Target, cytochrome b-c1 complex subunit 6 from green plants (Viridiplantae): MADEEPVDQKKLLESICQSNCAKPRNGYEECVKRISGDDTGTMHCTGQYFDYLACIDKCVAPKLFGKLK

Starting design, an antibody Fv: VH: QVQLVQSGAEVKKPGASVKVSCKASGYTFTSSIMHWVRQAPGQGLEWMGFIYPYDGTTKYNEKFKGKATMTSDTSASTAYMELSSLRSDDTAVYYCARSDRSSPASMAYWGQGTTVTVSS VL: DIVMTQSPSTLSASVGDRVTITCKASQSFLDFRAWYQQKPGKAPKLLISDTSKLQSGVPSRFSGSGSGTEFTLTISSLQPDDFATYFCQQSFVSSPTFGQGTKLEIK

A model of the two together, with the target as the first chain:
Amino acid sequence: MADEEPVDQKKLLESICQSNCAKPRNGYEECVKRISGDDTGTMHCTGQYFDYLACIDKCVAPKLFGKLK
Amino acid sequence: QVQLVQSGAEVKKPGASVKVSCKASGYTFTSSIMHWVRQAPGQGLEWMGFIYPYDGTTKYNEKFKGKATMTSDTSASTAYMELSSLRSDDTAVYYCARSDRSSPASMAYWGQGTTVTVSS
Amino acid sequence: DIVMTQSPSTLSASVGDRVTITCKASQSFLDFRAWYQQKPGKAPKLLISDTSKLQSGVPSRFSGSGSGTEFTLTISSLQPDDFATYFCQQSFVSSPTFGQGTKLEIK
């Protein structure tokens, strides 16, 4: 593939993992939309944020370590 | 109105420990991440870690693992950070900061800071 | 780990100037980018979150933009109250990282 290795392996893995985590990303983004309409000021997106970051973490770590070898 | 009030300035000798408190009001204490950030004299900001009081989850900057311990007391709406085995290069202002509701890595509300001075 | 490079380190400017501060990250997974203002003896103040989301009470002369590994803070018409130190921040895998800071000084 023309753009797989030459520039930045971490950047490529980031792009792949963002795609692989689209569902929790959408859940987080939907939460952000929901709380912008919150008149009470008590809603938050902390759980959705953690779910999305956990997905990215699980995706990036194995791929990065495998690539470094 | 969200307010974070930290404990007062501390002067310590090398080898001692210090525990900084951060009392929160104006929001549901368990709903937001509490970050800890330090700033050595004349230096920039350095993220130390966070605690999520809802379930006690902590994450530390690797630099501060074994140095800092973050806890909370939900009945008192108070977060704590203890620093052990103090050295002179631990002299800094220490801030607690509550996360933003939609972007929890961003720090929307800050305490006034606690100056910790470590000297012989 | 993310390395944050903020430029310039010091910026001299006059009231009314348009100024831009740049932050470059060694990598970017998420759009969780923020800007903080700090005045001497005070806690930092969040100006912008999520790259471009202006915080409540922050003047509209402040704006943020960027994508990928580079993002900027712009002050469209500098006011006397804006002379301060500015820090960028990006989060990667739940770990916030701050830039080294930009001191904005009166010319």

The modelled site lay on the target's helices and an adjoining loop. The heavy chain covered target Ile35, Asp38, His44, Thr46 and Phe50, the light chain reached Glu14, Gln18 and Tyr52, and both met Tyr28 and Tyr49. All structures and binding effects described here were predicted by computation, and none was measured in a laboratory. Residues are numbered sequentially along each chain, and each trial was compared with the best design so far, called the template.

Trial 1 introduced heavy S103T, and predicted binding was essentially unchanged. Ser103, in CDR-H3, had only grazed target Tyr28. Threonine keeps the hydroxyl and adds a methyl group, but its placement was too uncertain to interpret. The starting design remained the template.

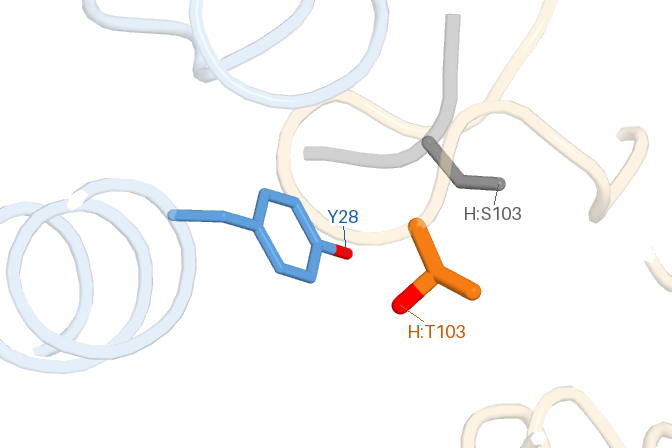
Heavy S103T is shown beside target Tyr28, with the old side chain in gray, the new one in orange and the target in blue. These views use one predicted model apiece and draw its polar contacts as dashes; the text follows the consensus of the predictions, so the two can differ.

In trial 2, light S91K came out behind in the prediction. This CDR-L3 serine had made marginal contact with target Tyr49, and the lysine could not be placed reliably. A long, charged side chain may have been hard to accommodate there, and serine was kept.

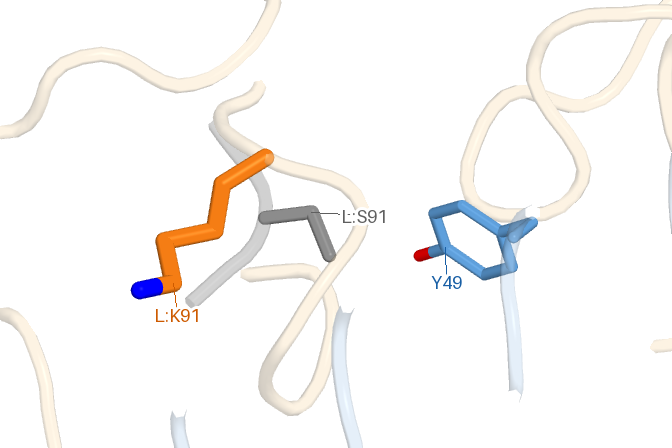
Light S91K is shown near target Tyr49, with the variant laid onto the template's pose.

Heavy S32F, in trial 3, had a positive predicted effect. Ser32 in CDR-H1 had no consistent contact with the target, whereas phenylalanine rested against target His44. Heavy Arg101 also gained a hydrogen bond to the backbone of target Ile35. The larger ring probably helped by covering a histidine surface that serine could not reach. This variant became the template.

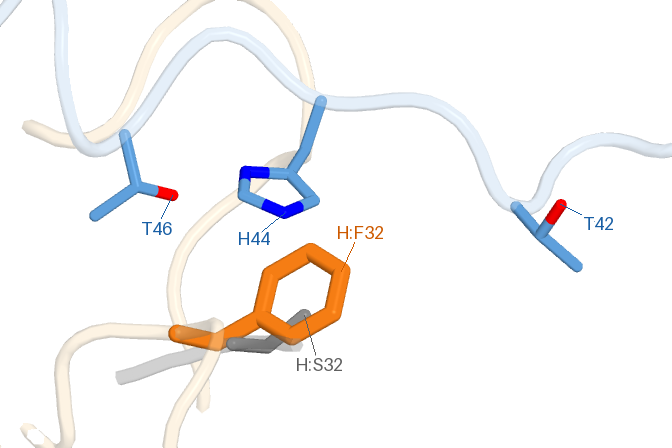
Heavy S32F is shown with target Thr42, His44 and Thr46.

Trial 4 tested heavy S99R, and predicted binding was much weaker. Ser99 in CDR-H3 had no regular partner on the target, and the model gave no dependable position for arginine. The contacts therefore did not explain the loss, although crowding at the base of the loop was plausible. The mutation was dropped.

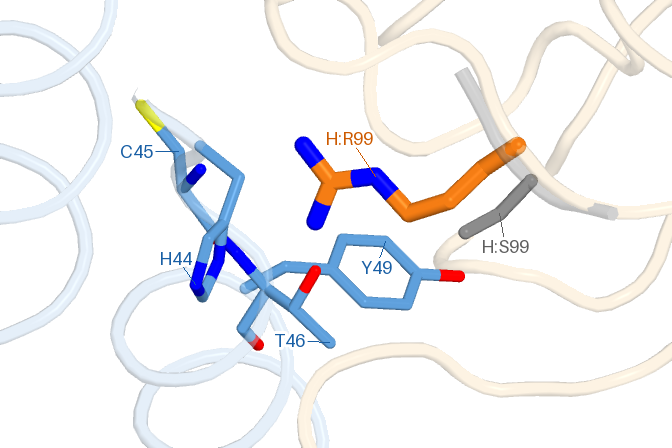
Heavy S99R is laid onto the template's pose, near target His44, Cys45, Thr46 and Tyr49.

Trial 5 combined heavy F32L and Y52F, which came out level with the template in the prediction. Leu32 still lay against target His44, and Phe52 in CDR-H2 met target Thr46 and Phe50 as tyrosine had. Heavy Arg101 lost its hydrogen bond to target Ile35. Unless opposing effects cancelled, neither the ring at position 32 nor the hydroxyl at position 52 was essential. The template was retained.

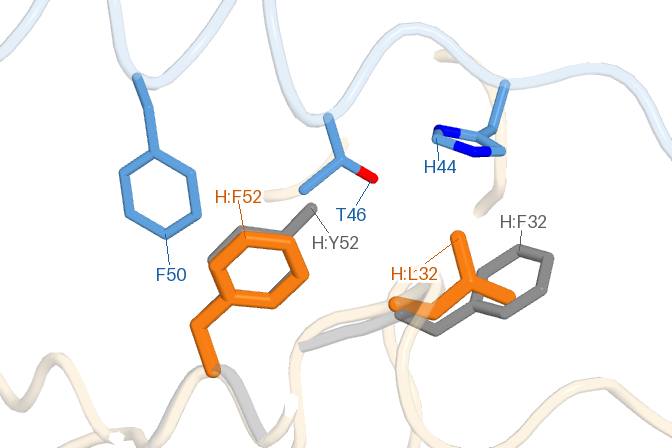
Heavy F32L and Y52F are shown with target His44, Thr46 and Phe50, with the template laid onto the new pose.

In trial 6, heavy R101M and P104F together had a strongly negative predicted effect. Arg101 had formed a salt bridge with target Asp38, hydrogen-bonded to the backbones of Ile35, Met43 and Cys45, and lain along the loop at Gly41 and His44. Pro104 had sat against target Tyr28 and Tyr49. Neither new CDR-H3 residue could be located with confidence. Methionine lacks arginine's charge and side-chain donors, while phenylalanine adds bulk and removes proline's backbone constraint, so either could have been responsible. Both were discarded.

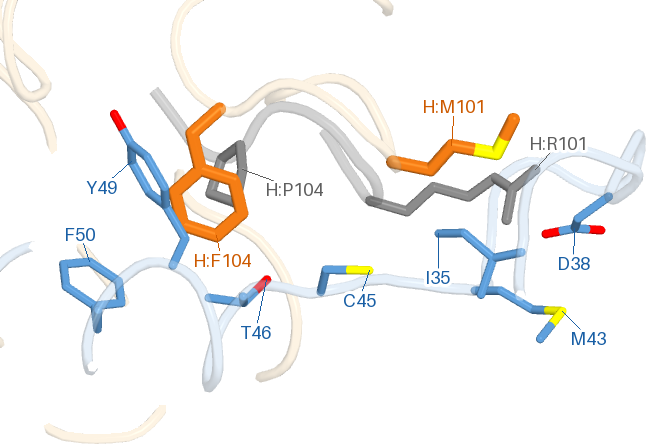
Heavy R101M and P104F are shown with target residues including Ile35, Asp38, Met43 and Tyr49.

Trial 7 paired light D31E with light S94G, and predicted binding was stronger. Neither original residue had engaged the target consistently. Glu31 in CDR-L1 now formed a salt bridge with target Arg25 and a hydrogen bond to Tyr49, while the backbone of Gly94 in CDR-L3 bonded to the same tyrosine. Glutamate's extra methylene probably supplied reach, and glycine may have let its loop adjust. The trial could not divide the credit, and both mutations entered the template.

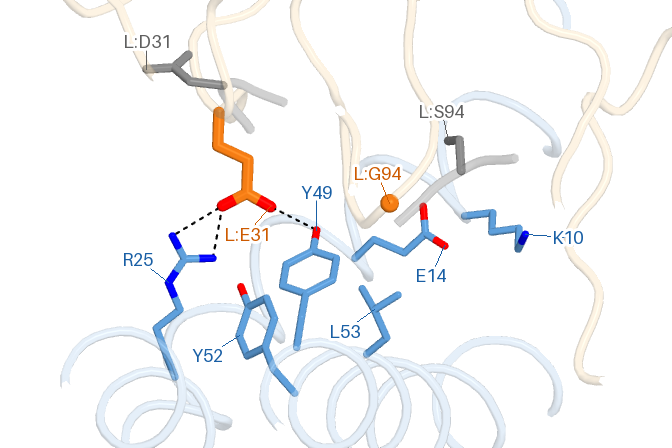
Light D31E and S94G are shown with target residues including Glu14, Arg25, Tyr49 and Leu53.

Light E31V, in trial 8, was expected to hurt binding. Valine lost the salt bridge to target Arg25 and the hydrogen bond to Tyr49, and found no stable replacement. Packing also shifted elsewhere: light Phe29 and Leu30 gained contacts with target Glu14 and Ile56, while light Phe92, light Val93 and heavy Pro104 lost theirs with target Lys11, Glu14 and Tyr28, respectively. The result suggested that the carboxylate of Glu31 contributed in its own right, and glutamate stayed.

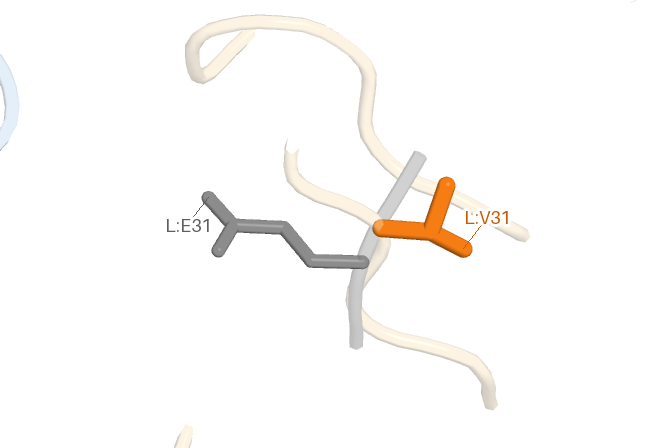
Light E31V is shown with the template laid onto the new pose and no target residue near enough to draw.

With heavy S99I, trial 9 fell far behind in the prediction. In this template Ser99 just brushed target Thr46, and the position of isoleucine was uncertain. Since a charged and a nonpolar replacement had both fared badly, size seemed the likelier problem. Serine was retained.

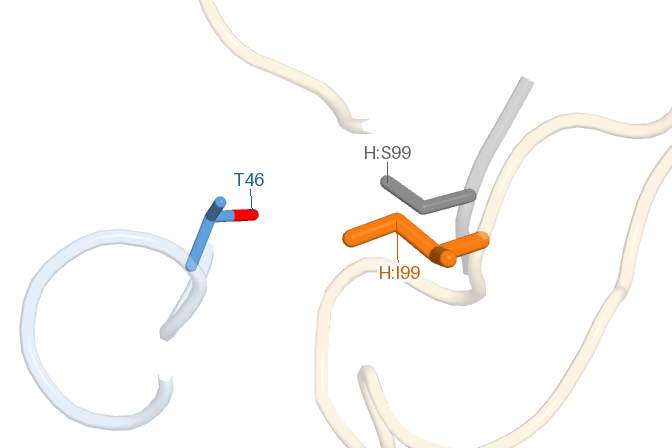
Heavy S99I is shown beside target Thr46.

Trial 10 made the mutation heavy S103G, whose predicted effect was negative. Both residues only skimmed target Tyr28, and heavy Ser102 even gained a contact with target Ile35, so the contacts offered no explanation. Glycine may have made CDR-H3 too flexible, which would fit the earlier tolerance of threonine. The template did not change.

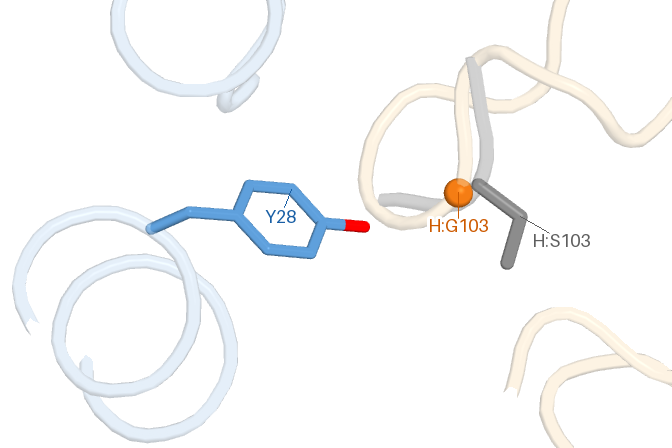
Heavy S103G is shown beside target Tyr28.

In trial 11, heavy S31N and I33T gave weaker predicted binding. Asn31 preserved serine's backbone hydrogen bonds to target His44 and Thr46, along with its packing against His44. Thr33, however, scarcely reached target Thr46 and Phe50, where isoleucine had fitted closely. The smaller, more polar residue at position 33 was thus the likelier cause, although it was not tested alone. Neither CDR-H1 mutation was kept.

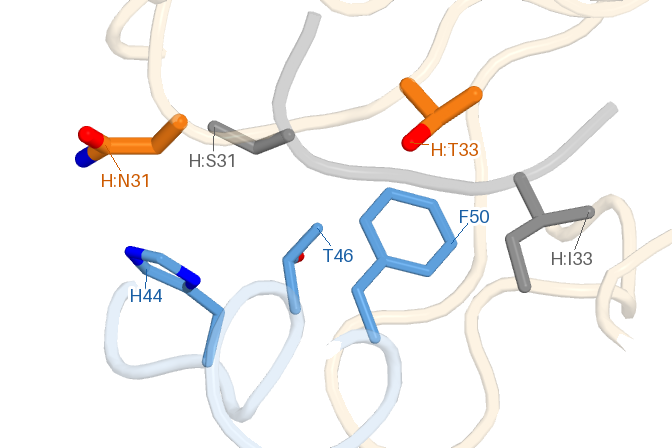
Heavy S31N and I33T are shown with target His44, Thr46 and Phe50.

Trial 12 joined heavy R101Y with light F92W, a pair expected to hurt binding greatly. Tyr101 still touched target Ile35 and kept the backbone bond to Cys45, but lost the Asp38 salt bridge, the hydrogen bonds to Ile35 and Met43, and the packing along the loop. In CDR-L3, Trp92 retained phenylalanine's contacts with target Lys11 and Glu14, adding contact with Ser15 and a hydrogen bond to Glu14. Heavy Ile33 also reached target Tyr49. The loss of arginine's network probably outweighed these additions, and both mutations were set aside.

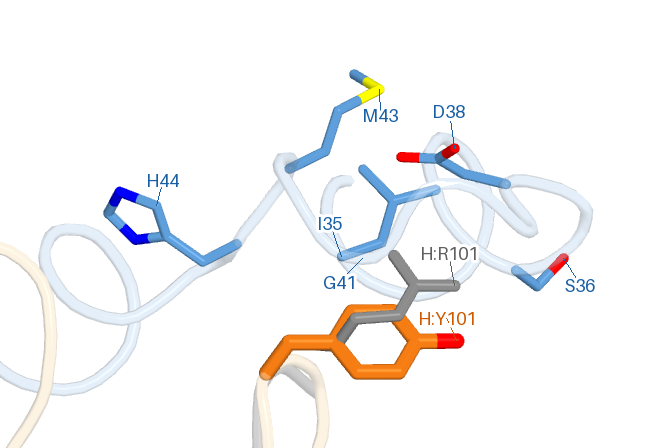
Heavy R101Y is shown with target residues including Ile35, Asp38, Met43 and His44.

Predicted binding was much weaker with heavy Y52D in trial 13. Tyrosine had covered target Thr46 and Phe50, whereas aspartate met only Phe50. Replacing a broad ring with a short carboxylate probably cost packing and placed a charge against a largely nonpolar surface. This agreed with trial 5, in which phenylalanine had preserved both contacts. Tyr52 remained.

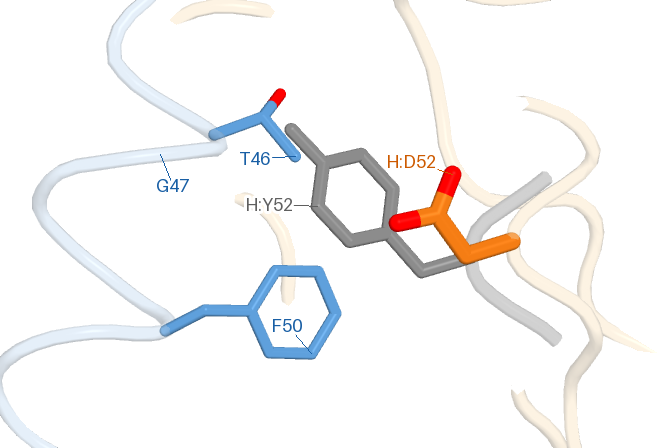
Heavy Y52D is shown with target Thr46, Gly47 and Phe50.

Trial 14 tested heavy R101E, which came out behind in the prediction. Of arginine's contacts, only the backbone hydrogen bond to target Cys45 survived. Glutamate's carboxylate cannot donate hydrogen bonds to backbone carbonyls and would tend to repel target Asp38. This single mutation supported a role for the arginine side chain, although the penalty was smaller than in either paired trial involving this position. Arginine was kept.

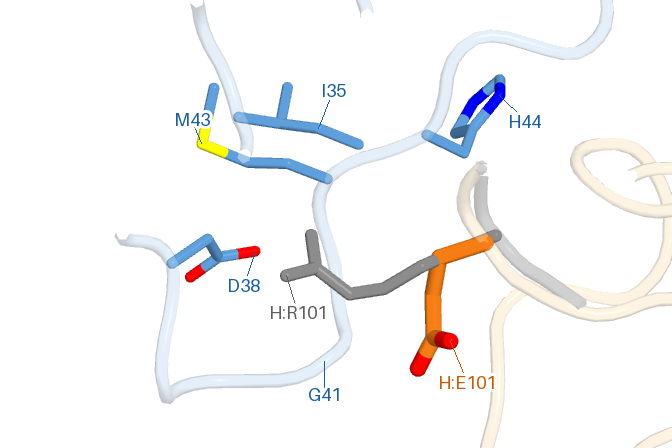
Heavy R101E is shown with target Ile35, Asp38, Gly41, Met43 and His44.

Heavy I33W, in trial 15, was expected to help binding. Tryptophan kept isoleucine's contacts with target Thr46 and Phe50 and extended to Tyr49 and Leu53, although heavy Pro104 lost contact with target Tyr28. The broad indole ring apparently suited this aromatic and aliphatic helix face, consistent with the poorer packing of threonine in trial 11. The mutation was carried forward.

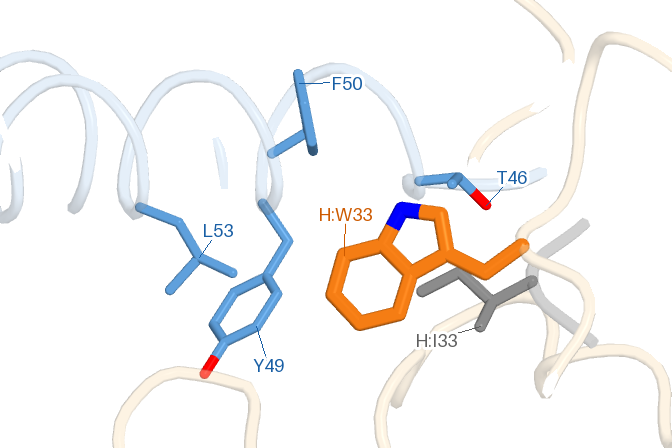
Heavy I33W is shown with target Thr46, Tyr49, Phe50 and Leu53.

The best design overall carried heavy S32F and I33W with light D31E and S94G: VH: QVQLVQSGAEVKKPGASVKVSCKASGYTFTSFWMHWVRQAPGQGLEWMGFIYPYDGTTKYNEKFKGKATMTSDTSASTAYMELSSLRSDDTAVYYCARSDRSSPASMAYWGQGTTVTVSS VL: DIVMTQSPSTLSASVGDRVTITCKASQSFLEFRAWYQQKPGKAPKLLISDTSKLQSGVPSRFSGSGSGTEFTLTISSLQPDDFATYFCQQSFVGSPTFGQGTKLEIK

Its predicted binding was far stronger than that of the starting design, and its interface was modelled with moderate confidence.

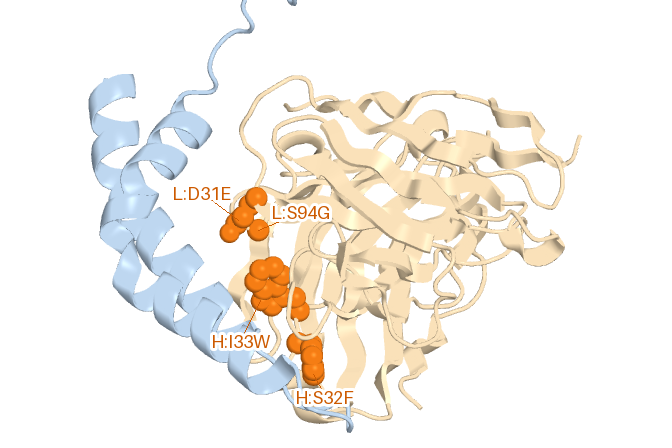
The whole final complex is shown with the target in pale blue, the binder in pale orange and the side chains that differ from the start as orange spheres.

Against this target, the predictions favor broad nonpolar packing flanked by matched charges. Heavy positions 33 and 52 are best served by aromatic rings over target Thr46 and Phe50, with tryptophan at 33 also covering Tyr49 and Leu53. Heavy position 32 favors phenylalanine, or possibly leucine, against target His44. On one flank, heavy Arg101 pairs with target Asp38 and bonds to the nearby backbone. On the other, light Glu31 reaches target Arg25 and Tyr49, accompanied by light Gly94, whose separate contribution was not tested.

The predictions disfavor replacing heavy Arg101 or putting an acid at heavy position 52, valine at light 31 or glycine at heavy 103. They also argue against large side chains at heavy 99 and lysine at light 91, where serine was preferred even though it made little contact with the target.